# Designing a 69-residue minibinder for a *Pseudomonas* nucleoside 2-deoxyribosyltransferase

## The target and its site

The target was a nucleoside 2-deoxyribosyltransferase from *Pseudomonas*, an enzyme family that moves deoxyribose from one nucleobase to another. The sequence used may be one domain of the protein.

Target sequence: MIMVVGGIYRERCMRPAWDDIYGSAGRAATAIARFGGRAELHACVDSDTQVVVEARAAAEGFAFNLTTSQAGVTFEYIHGLATPDIRCDNHASSQLQVSSEKVLRFGMIKGTAVVHAEYAVFDPQNAEGPESFNANGSTAKHLALVLNRHEANLLLPDSNGLLPEEIAAALAKLERAEVVVCWR

The binder was a minibinder of 69 residues.

Starting design: VDSFDDLDDDPVFVKNTDPDLDLPKAGVISNKELLELGLGEKAEELEEFVDDPAVGFAIRVFFLFIKNN

A model of the two together, with the target as the first chain:
Amino acid sequence: MIMVVGGIYRERCMRPAWDDIYGSAGRAATAIARFGGRAELHACVDSDTQVVVEARAAAEGFAFNLTTSQAGVTFEYIHGLATPDIRCDNHASSQLQVSSEKVLRFGMIKGTAVVHAEYAVFDPQNAEGPESFNANGSTAKHLALVLNRHEANLLLPDSNGLLPEEIAAALAKLERAEVVVCWR
Amino acid sequence: VDSFDDLDDDPVFVKNTDPDLDLPKAGVISNKELLELGLGEKAEELEEFVDDPAVGFAIRVFFLFIKNN
């Protein structure tokens, strides 16, 4: 069983008109299930989003453990090429707690997931900026970090002038990761 | 033009201290090579299901990392 942890968000567009629910963790759980793997999605959702996630889990064949939140995060687009407005209807942050042998963790907007794992892979992508794996008290015996170069630079003060290999090595040391994969 | 297809030749920078993991200790591989190492023949199936390159990378690394368990 693979625990997949991250944000589930509503996306709304005016032109063309559409309304959808998505997120990195939902995409990952779907992909693992389609590969014949066993995934369990952990996310914070509002009551409307919960219904959609449960239906998708049933259709795709992954398990879920959803925490109900009074506030969802919504991305609102005037049109498909616009920069979205990011809205949250309350001031409280969502927090997940996940302990498992194998965890795939994604960054969360307006929330965080405290993870305790034997093996963790962390993709810190986040519209609000990347978070270090252990900043919220998360622990992993074996950590791999997967991120783009912009996120790596944000986590590494004074990374100007470093070669790509030096950035990856410095980040592995800083984050105590056995593996760093940095893509462009 | 598909943005996933445009990423196939992009360099991926790797730092790896796990001697059992089939990745460079420090170096560069292509995006396509990283995908094939983690997923083998199923690599193309993953691209069909994932419309976000960052999520695709996370899944690839996850399967590589857990296979050395």

In this document, structures and binding effects alike are computed inferences, not laboratory observations.

The target site combined helices, strands and loops. Its helices offered nonpolar surface at A28, A31, I32, F35, A168 and A169, with the positive charges of R27 and R34 nearby. Its strands supplied Y119, V121, V180, C182 and W183. Loop residues E178 and R184 added one negative and one positive charge at the edge. On the binder, the parts that matter below are strand 1 (around positions 11 to 16), three helices and the C-terminal tail. Each step started from the best design so far, and a replacement was carried forward only if the result was predicted to be better.

## The C-terminal tail

The first step was N to H at position 69, the binder's last residue, which lies in a loop. The modelled interface improved, and H69 was carried forward. The starting design had no confidently predicted placement on the target, so the old contacts of N69 cannot be described. In the new model, H69 lay against the target's Y119. A likely reason is that histidine brings an aromatic ring to an aromatic neighbour, which the smaller asparagine cannot do.

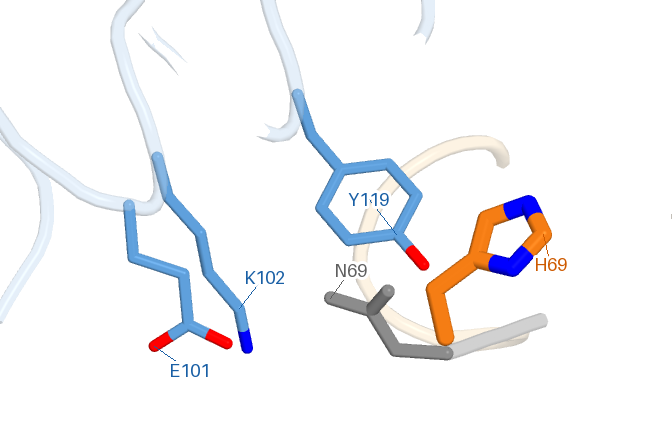
Close-up of N69H, with the old side chain in gray, the new one in orange and the target's E101, K102 and Y119 in blue. Here and below, any dashes link polar atoms that lie close in one sampled model; the text counts only contacts that most of the models share.

## Charges on the loops and strand 1

The next step combined D to T at position 10, K to D at position 15 and D to E at position 51. Position 15 is in strand 1, and the other two are in loops. The combination was a poorer predicted binder and was dropped. Before the change, D10 paired with the target's R184 and D51 with its R27, both as salt bridges. K15 lay over the target's A168 and A169, while its backbone hydrogen-bonded with that of V180. The variant had no confidently predicted placement, so none of these contacts could be traced afterwards. Threonine removed a negative charge that had faced R184, and aspartate put a short, charged side chain where lysine's longer chain had covered the alanines. Either could have hurt, but the step does not separate them.

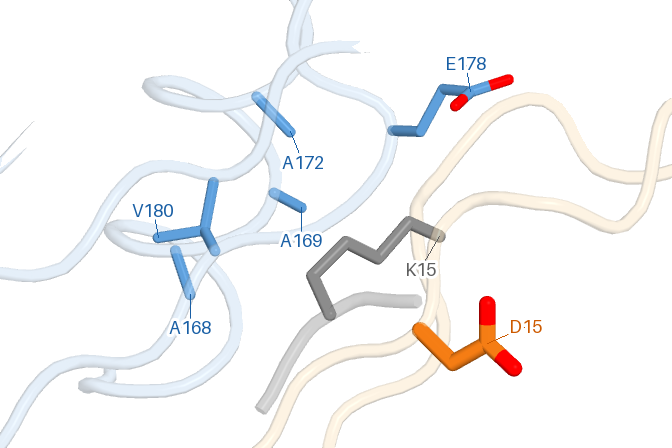
Close-up of K15D, with the variant laid onto the earlier design's pose and the target's A168, A169, A172, E178 and V180 drawn.

## Helix 3 against the target's strands

Next came F to L at position 65, in helix 3. Predicted binding was about unchanged, so F65 stayed. The phenylalanine had covered a broad patch of the target: Y119, V121, H142, L143, A144 and V179. The leucine made only light contact with A120, V121 and A144. Elsewhere, the binder's F62 gained contact with the target's K102, while F13 lost its contact with C182. Both side chains at 65 are nonpolar, which may be why this greasy patch accepted the smaller one without a clear penalty.

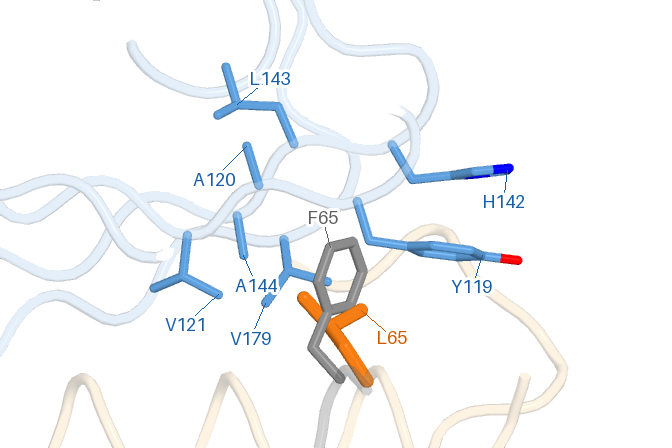
Close-up of F65L, with the target's Y119, A120, V121, H142, L143, A144 and V179 drawn.

The following step joined F to M at position 13 in strand 1, L to M at position 39 in helix 1 and I to Y at position 66 in helix 3. Predicted affinity neither rose nor fell clearly, and the best design so far was kept. The whole binder shifted on the target. M13 moved from P164 and C182 to V179 and V181, losing the backbone hydrogen bonding with C182, while M39 still met F35. Y66 replaced contacts with K102 and Y119 by a wider set that included Y119, V121 and H142, and it hydrogen-bonded to E178. K15 lost its hold on A168, A169 and V180. The new tyrosine contacts may have offset these losses, though the bundle cannot show it.

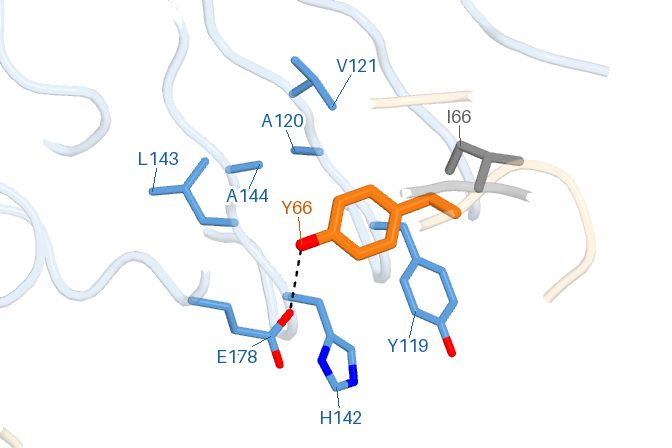
Close-up of I66Y, with the target's Y119, A120, V121, H142, L143, A144 and E178 drawn.

## Acidic loops beside E178 and R27

In the next step, D became Q at position 18, in the loop after strand 1. The predicted result was level with the best design so far, which remained in place. D18 had sat near the target's E178, where two negative charges would be expected to repel. Glutamine removed that charge but made no lasting contact of its own, and F13 lost its contact with C182. Relieving the repulsion apparently brought too little to register.

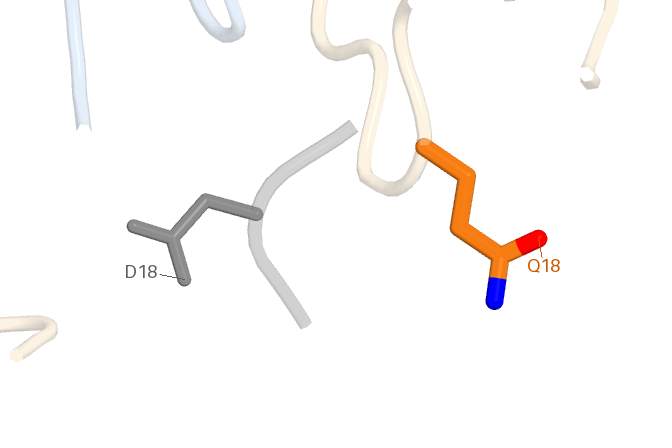
Close-up of D18Q, with the old binder laid onto the new pose and no target residue close enough to be drawn.

D to E at position 51 was then tried alone. It made no clear difference to predicted binding, and D51 was retained. The aspartate's salt bridge with the target's R27 was gone in the model, and the glutamate found no steady partner. The charge was the same but the side chain was longer, so size probably affected the pairing. By itself, this ion pair seemed to carry little of the predicted binding.

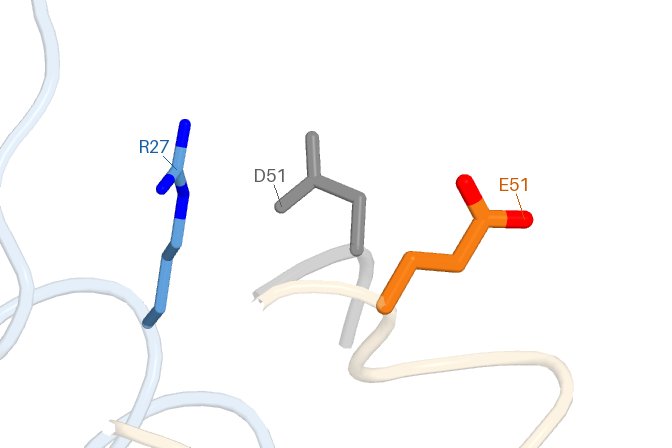
Close-up of D51E, with the target's R27 drawn.

## The tail beside Y119

The next step returned to the tail with H to S at position 69. The modelled interface was neither clearly better nor clearly worse, so H69 stayed. Serine still touched the target's Y119, as histidine had. Around it, F62 gained contact with K102, whereas L39 and F63 came away from F35 and I66 from Y119. Serine is also polar, which may be why it was tolerated beside the tyrosine.

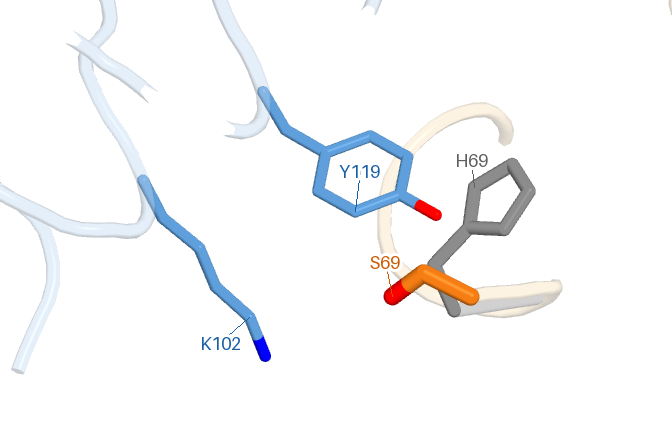
Close-up of H69S, with the target's K102 and Y119 drawn.

## Strand 1 and helix 2 around F35

A combined step followed: V to I at position 12 in strand 1, with L to F at position 46 and F to Y at position 49 in helix 2. This was a better predicted binder, and all of these replacements were carried forward. I12 touched V181, C182 and W183 as lightly as V12 had. F46 kept the leucine's contact with the target's F35. Y49 kept F49's contact with R34 and added one with F35. F13 lost its contact with C182. The gain may come from placing more aromatic surface around F35, but the step does not show which replacement was responsible.

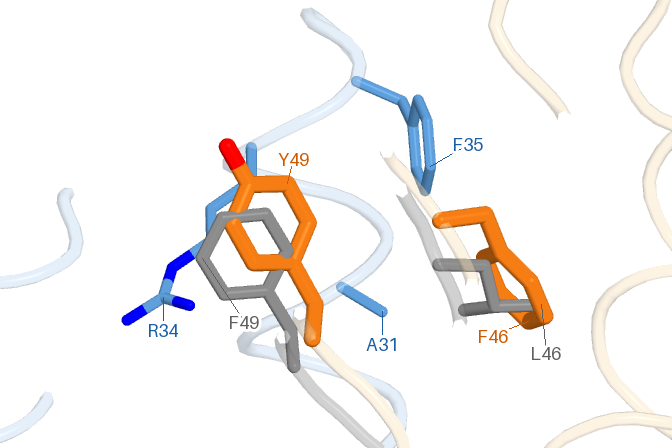
Close-up of L46F and F49Y, with the target's A31, R34 and F35 drawn.

## Helix 3 beside W183

The next step paired F to R at position 57 with R to I at position 60, both in helix 3. Predicted binding was stronger, and both were carried forward. R57 lay on the target's W183, as F57 had, and position 60 had no steady target contact before or after. I59 gained contact with I32, while F63 lost it, and D10 lost its salt bridge with R184. Arginine's long side chain can cover a tryptophan ring while keeping a charge near water, which may have helped. The contacts do not explain what I60 contributed, if anything.

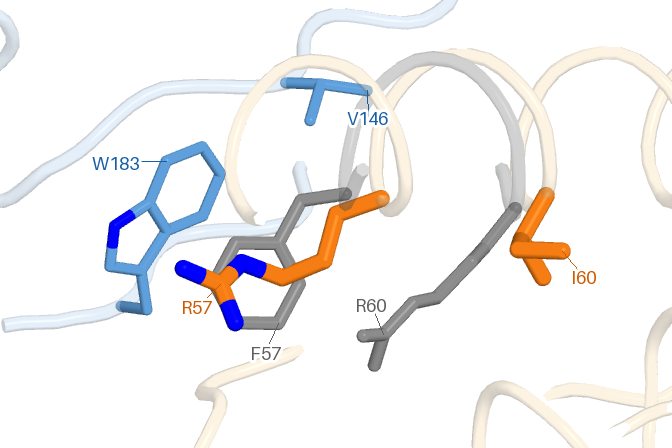
Close-up of F57R and R60I, with the target's V146 and W183 drawn.

## The tail and the end of helix 3

Position 69 was changed again, this time from H to I. Predicted affinity fell, and H69 was kept. In the design it started from, H69 both hydrogen-bonded to the target's Y119 and lay against it; I69 had no steady contact. Strand 1 also rearranged: P11 gained contact with V181 and W183, and I12 with P164, but F13 lost P164 and its backbone hydrogen bonding with C182. Isoleucine's side chain cannot form hydrogen bonds, which is a plausible reason for the loss.

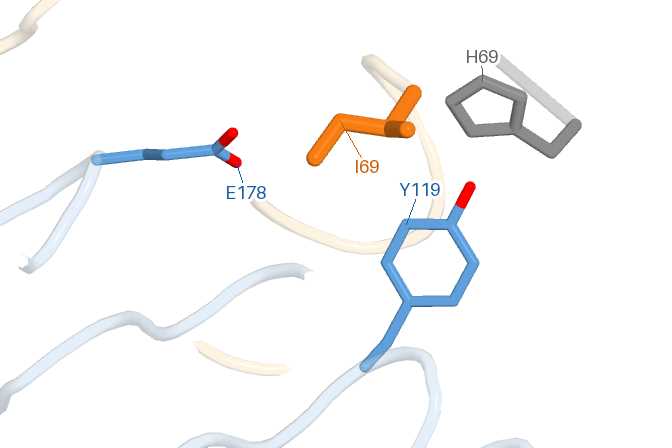
Close-up of H69I, with the old binder laid onto the new pose and the target's Y119 and E178 drawn.

At position 66, I was then replaced by L. The prediction barely separated the two designs, and I66 stayed. Leucine kept the contact with the target's K102 and added one with Y119, while the neighbouring F63 exchanged I2 for F35. The two side chains are nonpolar and similar in size, so a near-equal result is chemically reasonable.

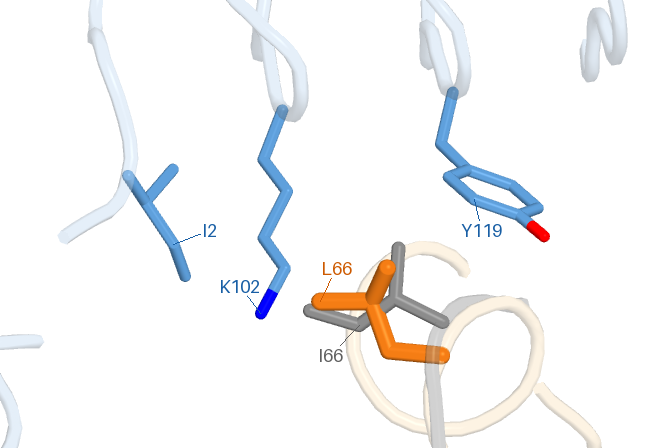
Close-up of I66L, with the target's I2, K102 and Y119 drawn.

## Strand 1 and the N-terminal segment

The next step was P to L at position 11, at the start of strand 1. The modelled interface improved, and L11 was carried forward. The direct contacts do not account for this: P11 had lightly touched C182, W183 and R184, and L11 lightly touched only W183. The clearer change was farther along the chain, where the binder's F4 now lay against the target's R149, P164 and I167. That added nonpolar contact may explain the gain, but why the replacement at 11 brought it about remains open.

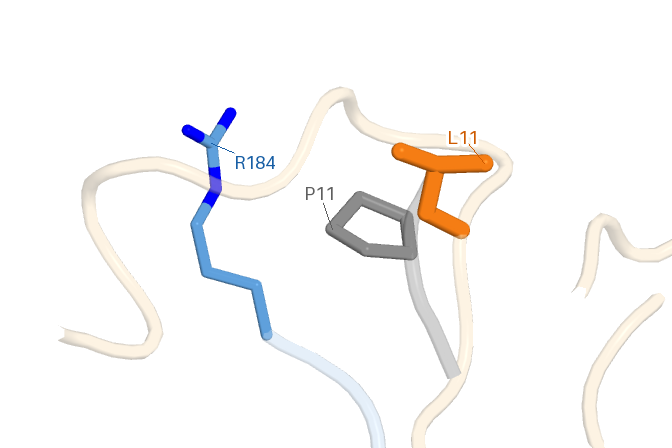
Close-up of P11L, with the target's R184 drawn.

## Position 65 in the changed design

F to L at position 65 was tried again, now in the updated design. This time it was a better predicted binder, and L65 was carried forward. F65 had spread across Y119, A120, V121, H142, L143, A144 and V179; L65 kept only Y119 and V121. Meanwhile Y49 gained A31, A58 gained V146 and F63 gained I32, although I12 lost V181 and V55 lost R27 and A28. A smaller side chain may have let its neighbours settle closer to the target. The same replacement had made no clear difference earlier, so its effect seems to depend on the surrounding design.

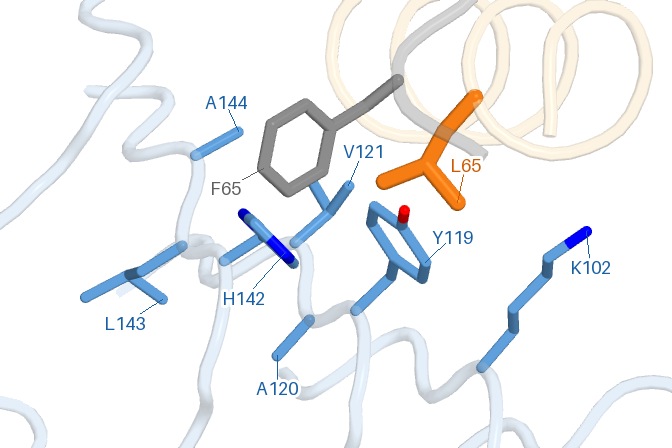
Close-up of F65L in the updated design, with the target's K102, Y119, A120, V121, H142, L143 and A144 drawn.

## Strand 1 and the loops that follow it

The next step joined F to L at position 13 with D to E at position 18. Predicted binding was far weaker, and neither was kept. F13 had covered the target's P164, E165 and A168, with backbone hydrogen bonding to C182. L13 only grazed V179, V180 and V181. E18 kept the negative charge of D18 and had no steady contact. F4 also lost I167 and W183, and K15 lost A172, despite gains by V55 and I59. Leucine's smaller size may have left the surface near P164 uncovered, but the step does not isolate position 13.

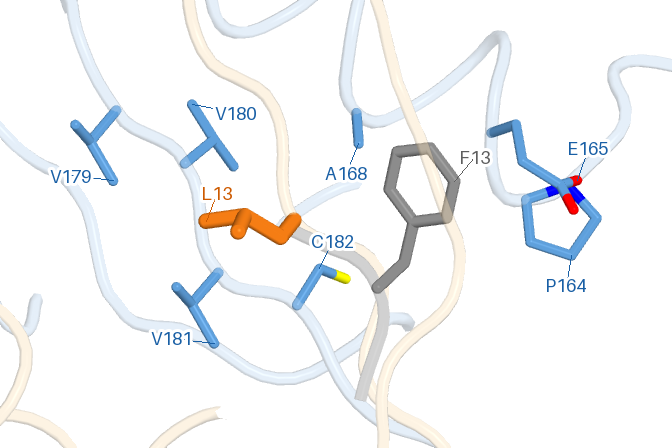
Close-up of F13L, with the target's P164, E165, A168, V179, V180, V181 and C182 drawn.

L to I at position 23, in a loop, came next. It was a much poorer predicted binder, and L23 stayed. L23 had only brushed the target's V179, and I23 had no steady contact, so the direct change does not explain so large a drop. The binder shifted as a whole: F4 lost R149, P164 and I167, while L11 and I12 gained contacts with V181, W183 and P164.

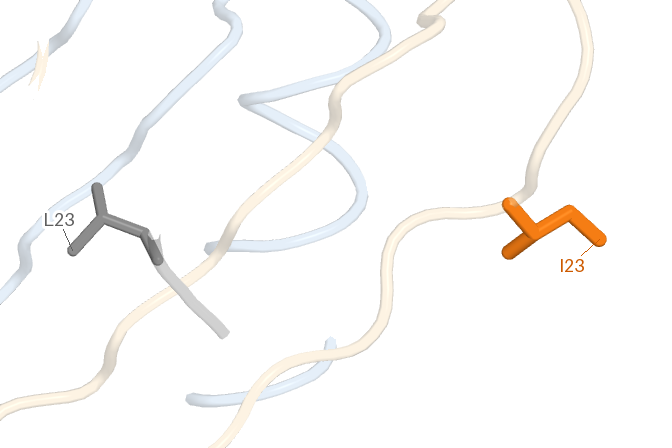
Close-up of L23I, with the old binder laid onto the new pose and no target residue close enough to be drawn.

## Helices 2 and 3

At position 57, R was replaced by Y. Predicted affinity fell, and R57 was kept. Tyrosine still lay on the target's W183, so that contact does not explain the result. Elsewhere, Y49 lost A31, and D51 and D52 both lost their salt bridges with R27. Losing these opposite-charge pairs together is a possible reason for the decline.

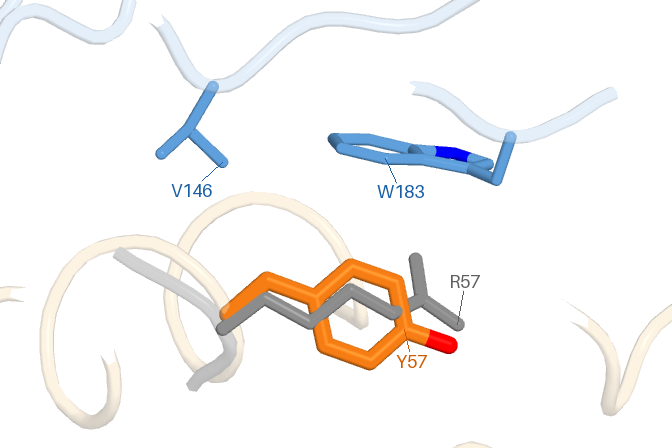
Close-up of R57Y, with the target's V146 and W183 drawn.

K to P at position 42, in helix 2, was tried next. The modelled interface deteriorated sharply, and K42 stayed. K42 had lain against the target's F35; P42 made no steady contact. The binder shifted, and F4 lost R149, P164 and I167, although L11 and I12 gained contacts. Proline generally fits poorly within a helix, so a disturbed helix 2 is a plausible cause.

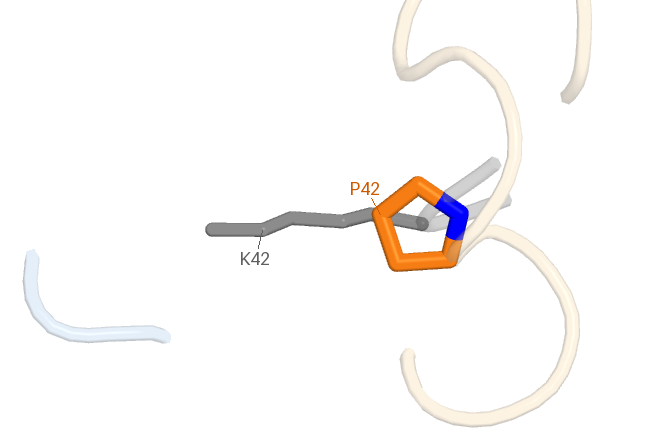
Close-up of K42P, with the old binder laid onto the new pose and no target residue close enough to be drawn.

## The assembled interface

The overall best was the design reached with L65. It differed from the start by P11L, V12I, L46F, F49Y, F57R, R60I, F65L and N69H, and it was a far better predicted binder with a confidently modelled interface.

Final design: VDSFDDLDDDLIFVKNTDPDLDLPKAGVISNKELLELGLGEKAEEFEEYVDDPAVGRAIIVFFLLIKNH

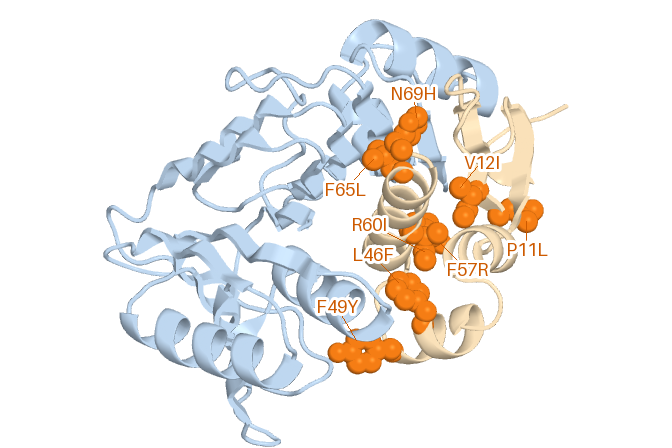
The whole final complex, with the target in pale blue, the binder in pale orange and the side chains that differ from the start as orange spheres.

## What this target wants from a binder

The predictions favor nonpolar cover over the surface near P164 and C182. F4 and F13 provide it in the final model, and K15 extends across A168, A169 and A172. F4 was never replaced, so its importance is inferred from its contacts. The steps at 13 and 15 also changed other positions, but they advise caution about a smaller side chain at 13 or a negative one at 15.

Around F35, the predictions favor a helix 2 with aromatic residues at 46 and 49 and lysine at 42. The aromatic pair was tested together with V12I, so the credit is shared. Proline at 42 is best avoided, as is isoleucine at 23, although the contacts do not explain the latter.

Beside W183, arginine at 57 was preferred to tyrosine; its advantage over phenylalanine was seen only alongside R60I. Along the target's strands, position 65 suits a nonpolar side chain, with leucine favored in the later design, and position 66 accepted either isoleucine or leucine. At 69, a polar side chain suits Y119: histidine was kept, serine was about equal and isoleucine was worse.

Finally, acidic residues suit the positive edges of the site. In the final model, D9 pairs with R184, and D51 and D52 pair with R27, although changing D51 alone to glutamate made little difference. Near E178, D18 places like charges close together, yet neutral glutamine brought no clear gain, so that spot is a lower priority than keeping strand 1 and helix 2 well placed.